The binder covers a surface of mixed character on a pyridoxamine 5'-phosphate oxidase N-terminal domain-containing protein from Eubacteriales. The site runs from a charged helix and the loop that follows it, across exposed strand residues, to a second helix rich in hydrophobic side chains.

Target sequence: MKVLDEKVIDLLTKEPLWWLGTYSNEPNVVPVGFKEVAEDGTLIVGDVFLNHTLKNINENGKIVVTAGGSNGMVAYQIKGTAVHVTEGPYVEKYKKVAETMFKGQVSAKGALIITPEKVIVASPGPKNNMEM

Starting nanobody (VHH): QVKLQQSGGGLVQPGGSLRLSCAASESDYIPYLSGWYRQAPGNQRELVATITMFGTLRYADSVKGRFTISRDNAKNTVYLQMNNLEPGDTAVYYCNLRVWLSFSNYAEYWGQGTQVTVSS

A model of the two together, with the target as the first chain:
């Protein structure tokens, strides 16, 4: 099932960062650069430095991914569920990239697999706050 | 600063193949996104293909199955293999790289453009 349309995928791909919102007893927001949109529409985030995000996801599984604003005023909120994995092909891939980028000083500890459930427009204009 | 040098275009008959290359002048950066775009006269520039630093590929529907994007990190070069070319593929093709500059900032670089002409 495909929740993300091509405009959203294009924006997510082109943005340098995504911002991950999670919560338990308080909100938490962190930026991530190790991110991609898989062919099946899931969002993948490499876990290099995540901490409170992981604790929140382990507690309730809920996440919002926000991206936009680097080229114009278009932005989206992608709400969904996430699981944290510490092995598998995405983890292997992110370990290799992180080790190359950081010269072996830092590696990925895992990945977040995010299933989008809804997309909300977060842009000025008449479509603001509309669910897609 | 990164400079992009494109090569590989030209004139080809329908059904033919071409391989475009885009070499970057800097060898110590990793683009988070590499891509190819094209622009025919009178049209807006449109996406053809992208490849992320993690190897995730995206293609425009019109080129799926015919075009392949790839990247050689050692040569700092991105390629577009174009097979089974059609007259509708005639355009100037531009390579594009996006590179992190800092935590919250990026730079975007464009190649000079390479003409591809598919004559009927």
């Amino acid at each position: 099932m495909k929740v993300l349309d091509e405009k959203v995928i294009d924006l997510l791909t082109k943005e340098p960062l995504w911002w991950l919102g999670t919560y338990s007893n308080e909100p938490n927001v962190v930026p991530v650069g190790f991110k991609e949109v898989a062919e099946d529409g899931t969002l993948i985030v490499g876990d290099v430095f995540l901490n409170h995000t992981l604790k929140n996801i382990n507690e309730n599984g809920k996440i919002v991914v926000t991206a936009g604003g680097s080229n114009g005023m278009v932005a989206y909120q992608i709400k969904g569920t996430a699981v944290h994995v510490t092995e598998g092909p995405y983890v292997e891939k992110y370990k290799k990239v992180a080790e190359t980028m950081f010269k072996g000083q830092v590696s990925a500890k895992g990945a977040l697999i995010i299933t989008p459930e809804k997309v909300i427009v977060a842009s000025p204009g008449p479509k603001n706050n509309m669910e897609m | 600063q990164v400079k992009l040098q494109q090569s590989g275009g030209g004139l080809v008959q329908p059904g033919g193949s071409l391989r475009l290359s885009c070499a970057a002048s800097e060898s110590d950066y990793i683009p988070y996104l590499s891509g190819w775009y094209r622009q025919a006269p009178g049209n807006q520039r449109e996406l053809v293909a992208t490849i992320t630093m993690f190897g995730t590929l995206r293609y425009a529907d019109s080129v799926k199955g015919r075009f392949t994007i790839s990247r050689d990190n050692a040569k700092n070069t991105v390629y577009l293999q174009m097979n089974n070319l059609e007259p509708g593929d005639t355009a100037v093709y531009y390579c594009n790289l996006r590179v992190w500059l800092s935590f919250s900032n990026y730079a975007e670089y464009w190649g000079q453009g390479t003409q591809v002409t598919v004559s009927s």

All structures are predicted, and the binding outcomes are computed from them rather than measured. Numbering is sequential along each chain. Substitutions are always in the binder, and each variant is compared with its parent, the best design so far.

The first variant is L33->R/Y106->I. In the starting design, L33 in CDR1 rests against target T13 and K14, and Y106 in CDR3 against target P16 and S70. Predicted affinity falls sharply. The variant has no reliable placement on the target. Arginine may be repelled by target K14, though losing the aromatic ring could also matter.

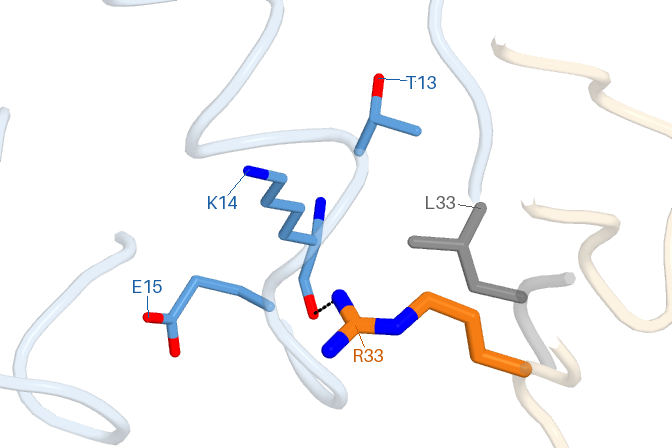
L33->R beside target T13, K14 and E15, with the old side chain gray, the new one orange and target residues blue. These views use one predicted model apiece and draw its polar contacts as dashes; some don't hold up in repeat predictions, and the text doesn't count them.

Y32->F/T52->N/L101->F involves all three CDRs. Y32 lies against target E15 and P16 and hydrogen-bonds to the K14 backbone, T52 grazes target T13, and L101 makes no consistent contact. With these substitutions we see tighter predicted binding, and the variant becomes the parent. F32 keeps the packing without the hydrogen bond, N52 gains a hydrogen bond to target E36, and binder F54 loses its backbone bond to target K93. The longer reach of the asparagine amide is a plausible source of the gain, but no variant isolates it.

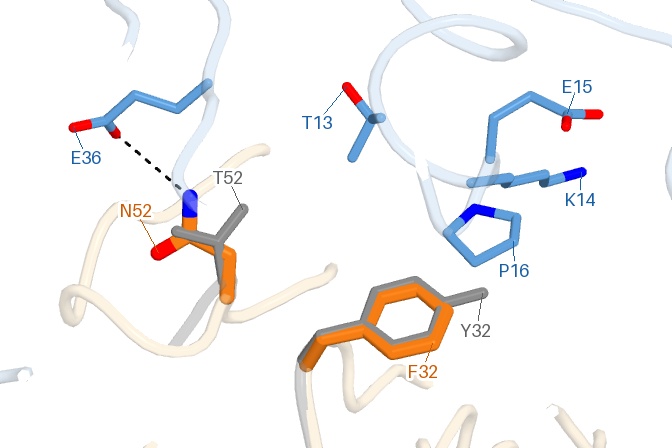
Y32->F/T52->N with target T13, K14, E15, P16 and E36.

F32->N/R58->M replaces the ring lying on target E15 and P16, and a CDR2 arginine that forms a salt bridge with target E6 and touches I9. This form is predicted to grip the target far less tightly. No dependable complex emerges, perhaps because a packing surface and a charge pair disappear together.

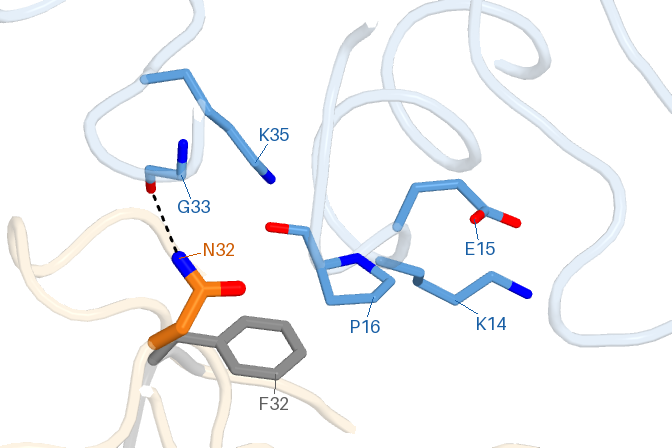
F32->N with target K14, E15, P16, G33 and K35.

Next is N52->K/M53->S/W100->Q. In the parent, N52 hydrogen-bonds to target E36, M53 touches target M101, and W100 sits against target P16 and G33 while bonding to the P16 backbone. With these changes, the binder is expected to bind much worse. Its position becomes uncertain. Serine and glutamine probably cannot supply the lost nonpolar surface, although lysine may share the blame.

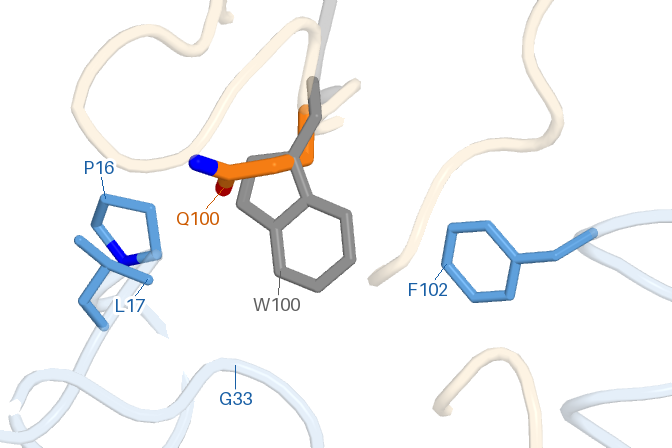
W100->Q laid onto the parent's pose, with target P16, L17, G33 and F102.

Y106->H alters a single ring, which in the parent contacts target P16. Computed affinity rises, and H106 is carried forward. Histidine lies against the same proline, so a smaller ring appears sufficient, but the contacts do not explain the gain.

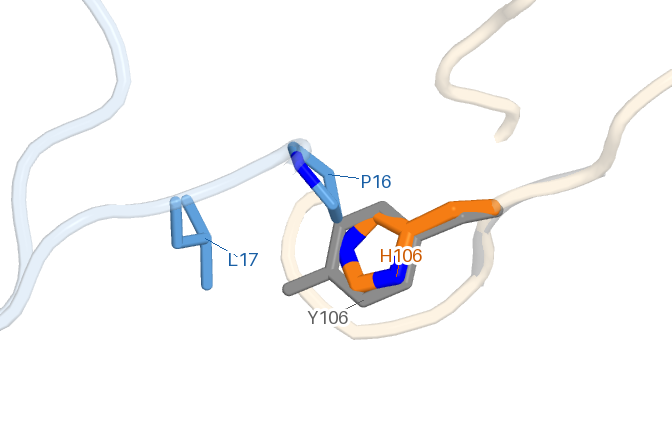
Y106->H beside target P16 and L17.

T56->Y/R98->I/F103->H changes CDR2 and CDR3. T56 hydrogen-bonds to target E36 and K93. R98 leans on target K14 and bonds to its backbone despite their like charges, and F103 covers target L17 and P31. Here we see much looser binding in the prediction. The model settles on no clear arrangement, and lost hydrogen bonds, crowding by tyrosine or a more polar ring at 103 could each be responsible.

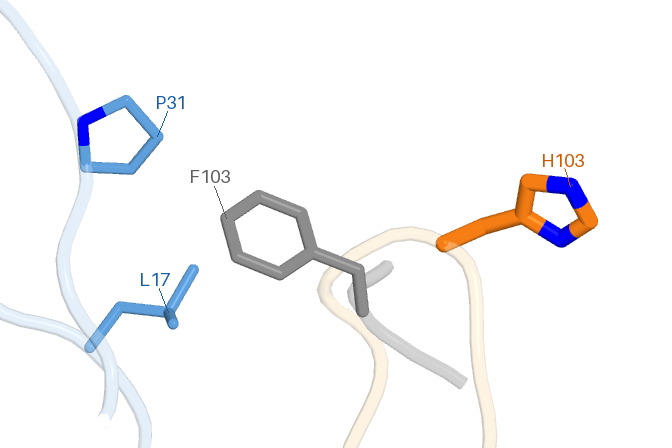
F103->H superimposed on the parent's pose, with target L17 and P31.

F103->W enlarges the ring that covers target L17 and P31. This form is predicted to grip about as tightly, so the parent keeps F103. Tryptophan retains the contact with target P31 but not L17, suggesting that the patch accepts a larger aromatic group without rewarding it.

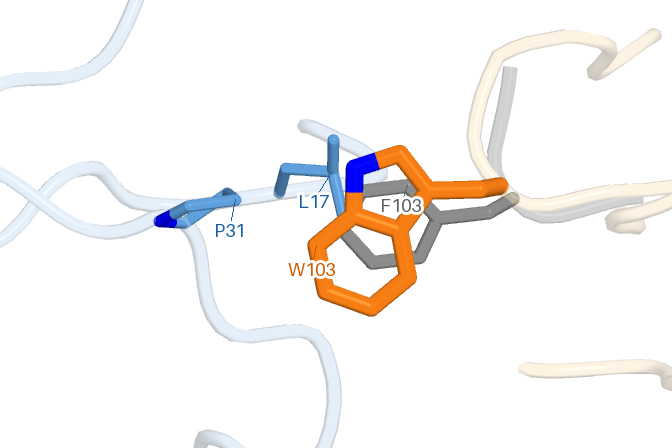
F103->W beside target L17 and P31.

In F32->I/L33->R/T56->N, the two outgoing CDR1 residues cover target T13 through P16, while T56 bonds to target E36 and K93. If these substitutions are made, the binder is expected to bind far worse. No trustworthy pose remains. Both variants so far with R33 fare poorly, which fits repulsion from target K14, but neither tests it alone.

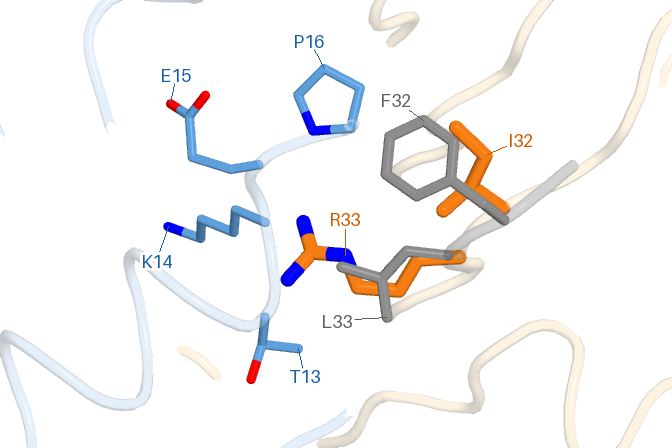
F32->I/L33->R laid onto the parent's pose, with target T13, K14, E15 and P16.

F32->L/L33->M/E108->Y keeps hydrophobic side chains in the pair covering target T13 through P16, and replaces a glutamate that only brushes target N71. Modelled affinity drops steeply. The complex is too uncertain to show new contacts. Shape may matter as much as hydrophobicity in CDR1, though an effect of Y108 cannot be excluded.

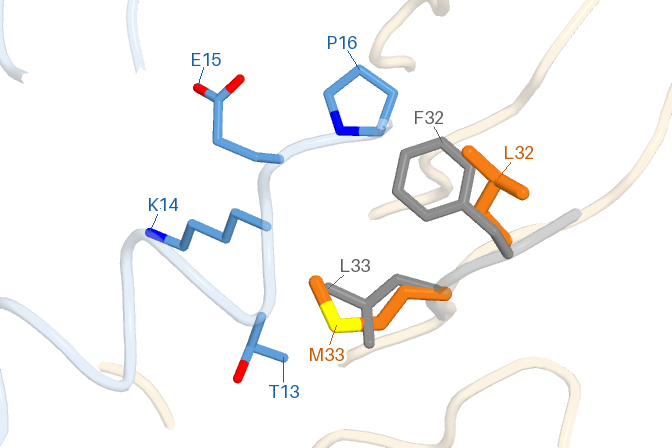
F32->L/L33->M overlaid on the parent's pose, with target T13, K14, E15 and P16.

F32->L/R98->Y/F103->V exchanges the ring on target E15 and P16, the arginine bonded to the target K14 backbone, and the ring on target L17 and P31. What we see is far looser predicted binding. The binder finds no convincing placement. Smaller aliphatic side chains may leave gaps where the rings sat, and tyrosine is unlikely to reproduce arginine's hydrogen-bond geometry.

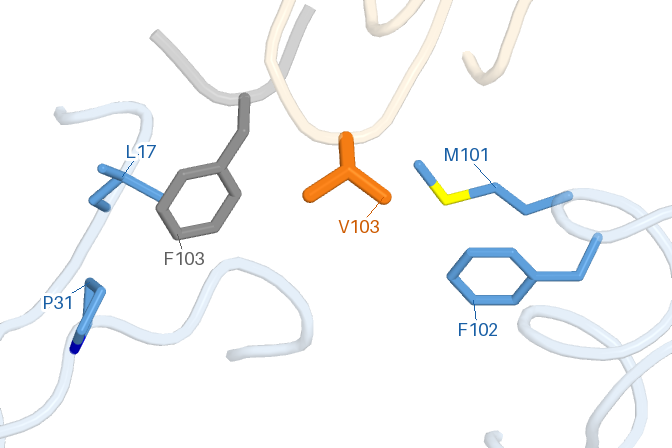
F103->V with target L17, P31, M101 and F102.

S104->T/A107->G changes two CDR3 residues that have no lasting contact with the target. This form is predicted to grip more tightly and becomes the parent. Neither new residue makes steady contact either, but binder H106 now reaches target L17, while W100 loses its packing against target P16. A shift in loop conformation may be the cause, since threonine adds a branch and glycine frees the backbone.

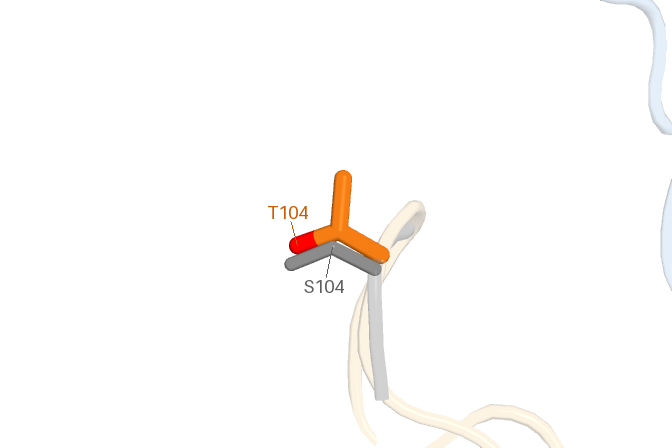
S104->T, with no target residue near enough to be drawn.

R58->D reverses the charge of a residue that, in this parent, forms salt bridges with target E6 and D10 and rests on I9. With this substitution, the binder is expected to bind much worse. The one change is enough to leave it without a reliable pose. Aspartate probably forfeits both salt bridges and the packing, while bringing negative charge to an acidic helix face.

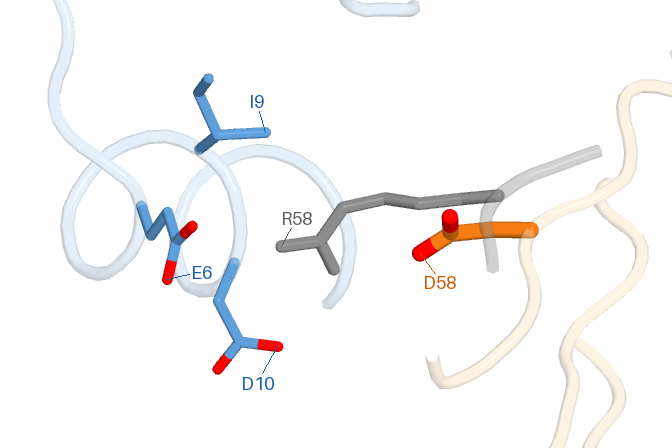
R58->D with target E6, I9 and D10.

F32->S/R58->H/F103->N replaces the arginine paired with target E6 and D10, along with the rings on target E15 and P16 and on L17 and P31. Predicted affinity falls a long way. No well-defined complex results. Histidine is shorter than arginine and mostly neutral, and the small polar residues probably pack less well than the rings, but these effects cannot be separated.

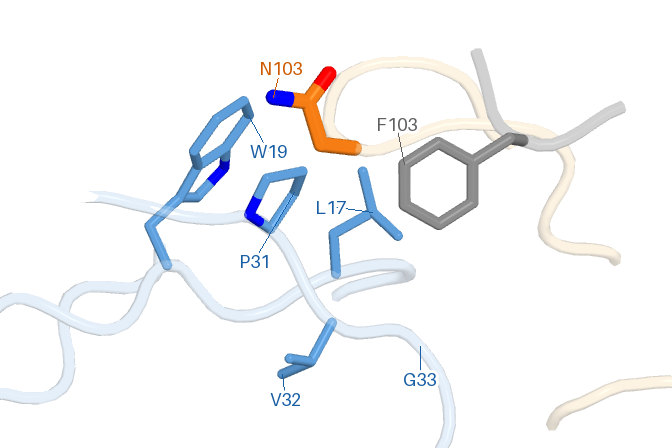
F103->N laid onto the parent's pose, with target L17, W19, P31, V32 and G33.

F32->Y/L33->Y/F103->N places tyrosines at the positions covering target T13 through P16, and an amide at the one covering target L17 and P31. We see much looser computed binding. Both tyrosines keep their predecessors' partners, but N103 only skims target L17. Binder W100 regains target P16, while binder I30, N52 and M53 lose their respective contacts with target F102, E36 and M101. Since earlier designs accommodate Y32, the likelier causes are bulk at 33 or the missing ring at 103.

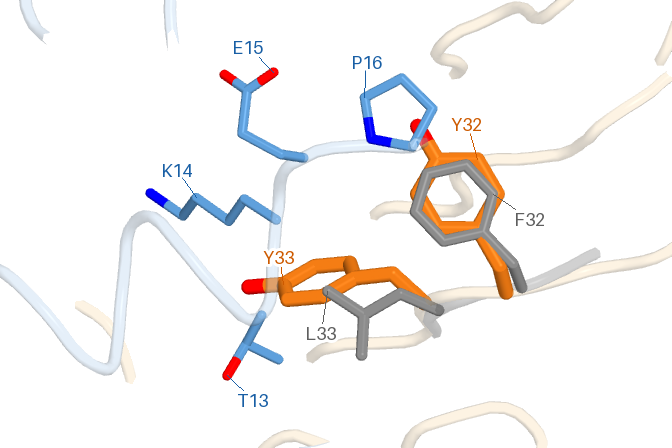
F32->Y/L33->Y with target T13, K14, E15 and P16.

I30->S shortens a CDR1 side chain that nestles against target M101 and F102. This form is predicted to grip less tightly, and the parent stands. Serine hardly reaches target M101. Binder M53 and W100 both lose target F102 while picking up target F34 and P16 respectively, and binder H106 loses target L17. Isoleucine seems to help hold together a hydrophobic cluster around target F102.

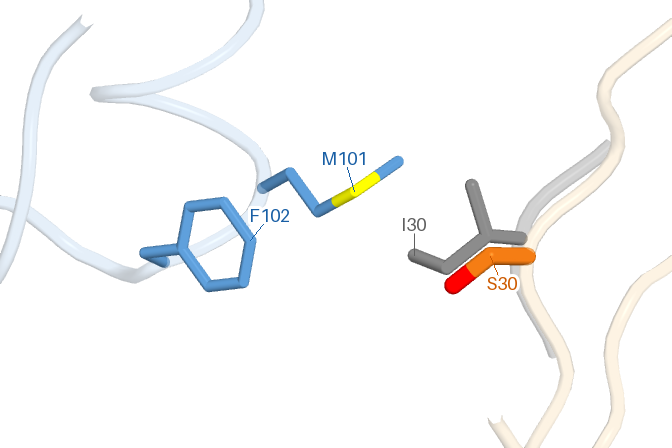
I30->S beside target M101 and F102.

The best design overall carries Y32->F/T52->N/L101->F/S104->T/Y106->H/A107->G. Its interface is modelled with confidence, and it is predicted to bind far better than the starting nanobody.

Final sequence: QVKLQQSGGGLVQPGGSLRLSCAASESDYIPFLSGWYRQAPGNQRELVATINMFGTLRYADSVKGRFTISRDNAKNTVYLQMNNLEPGDTAVYYCNLRVWFSFTNHGEYWGQGTQVTVSS

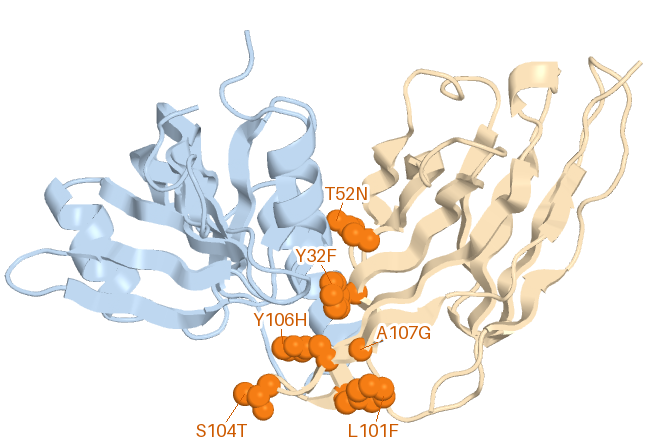
The whole final complex, with the target pale blue, the binder pale orange and side chains that differ from the start as orange spheres.

The predictions favor a binder that matches each part of this mixed surface. At the charged helix, they favor arginine at binder position 58, opposite target E6 and D10. Binder N52 and T56 offer compact, neutral hydrogen-bonding groups to target E36, with T56 also reaching target K93. Binder R98 and W100 bond to the target backbone at K14 and P16, while binder F32, L33 and framework Y37 cover target T13 through P16. Among these positions, only 58 is tested alone, so the case for the others rests on their contacts and on combined substitutions.

The hydrophobic parts favor substantial nonpolar side chains. Binder I30, M53 and W100 gather around target F102, and binder F54, which is never varied, lies among target F34, Y94 and V97. Rings suit the patch formed by target P16, L17 and P31: phenylalanine and tryptophan serve about equally at binder position 103, and histidine is preferred to tyrosine at 106. CDR3 residues without direct contacts also deserve attention, since T104 and G107 together improve predicted binding.

The predictions argue most directly against an acid at binder position 58 and a small polar residue at 30. With less certainty, they also disfavor removing the ring at 32, placing charge or extra bulk at 33, and using a small or polar side chain at 103.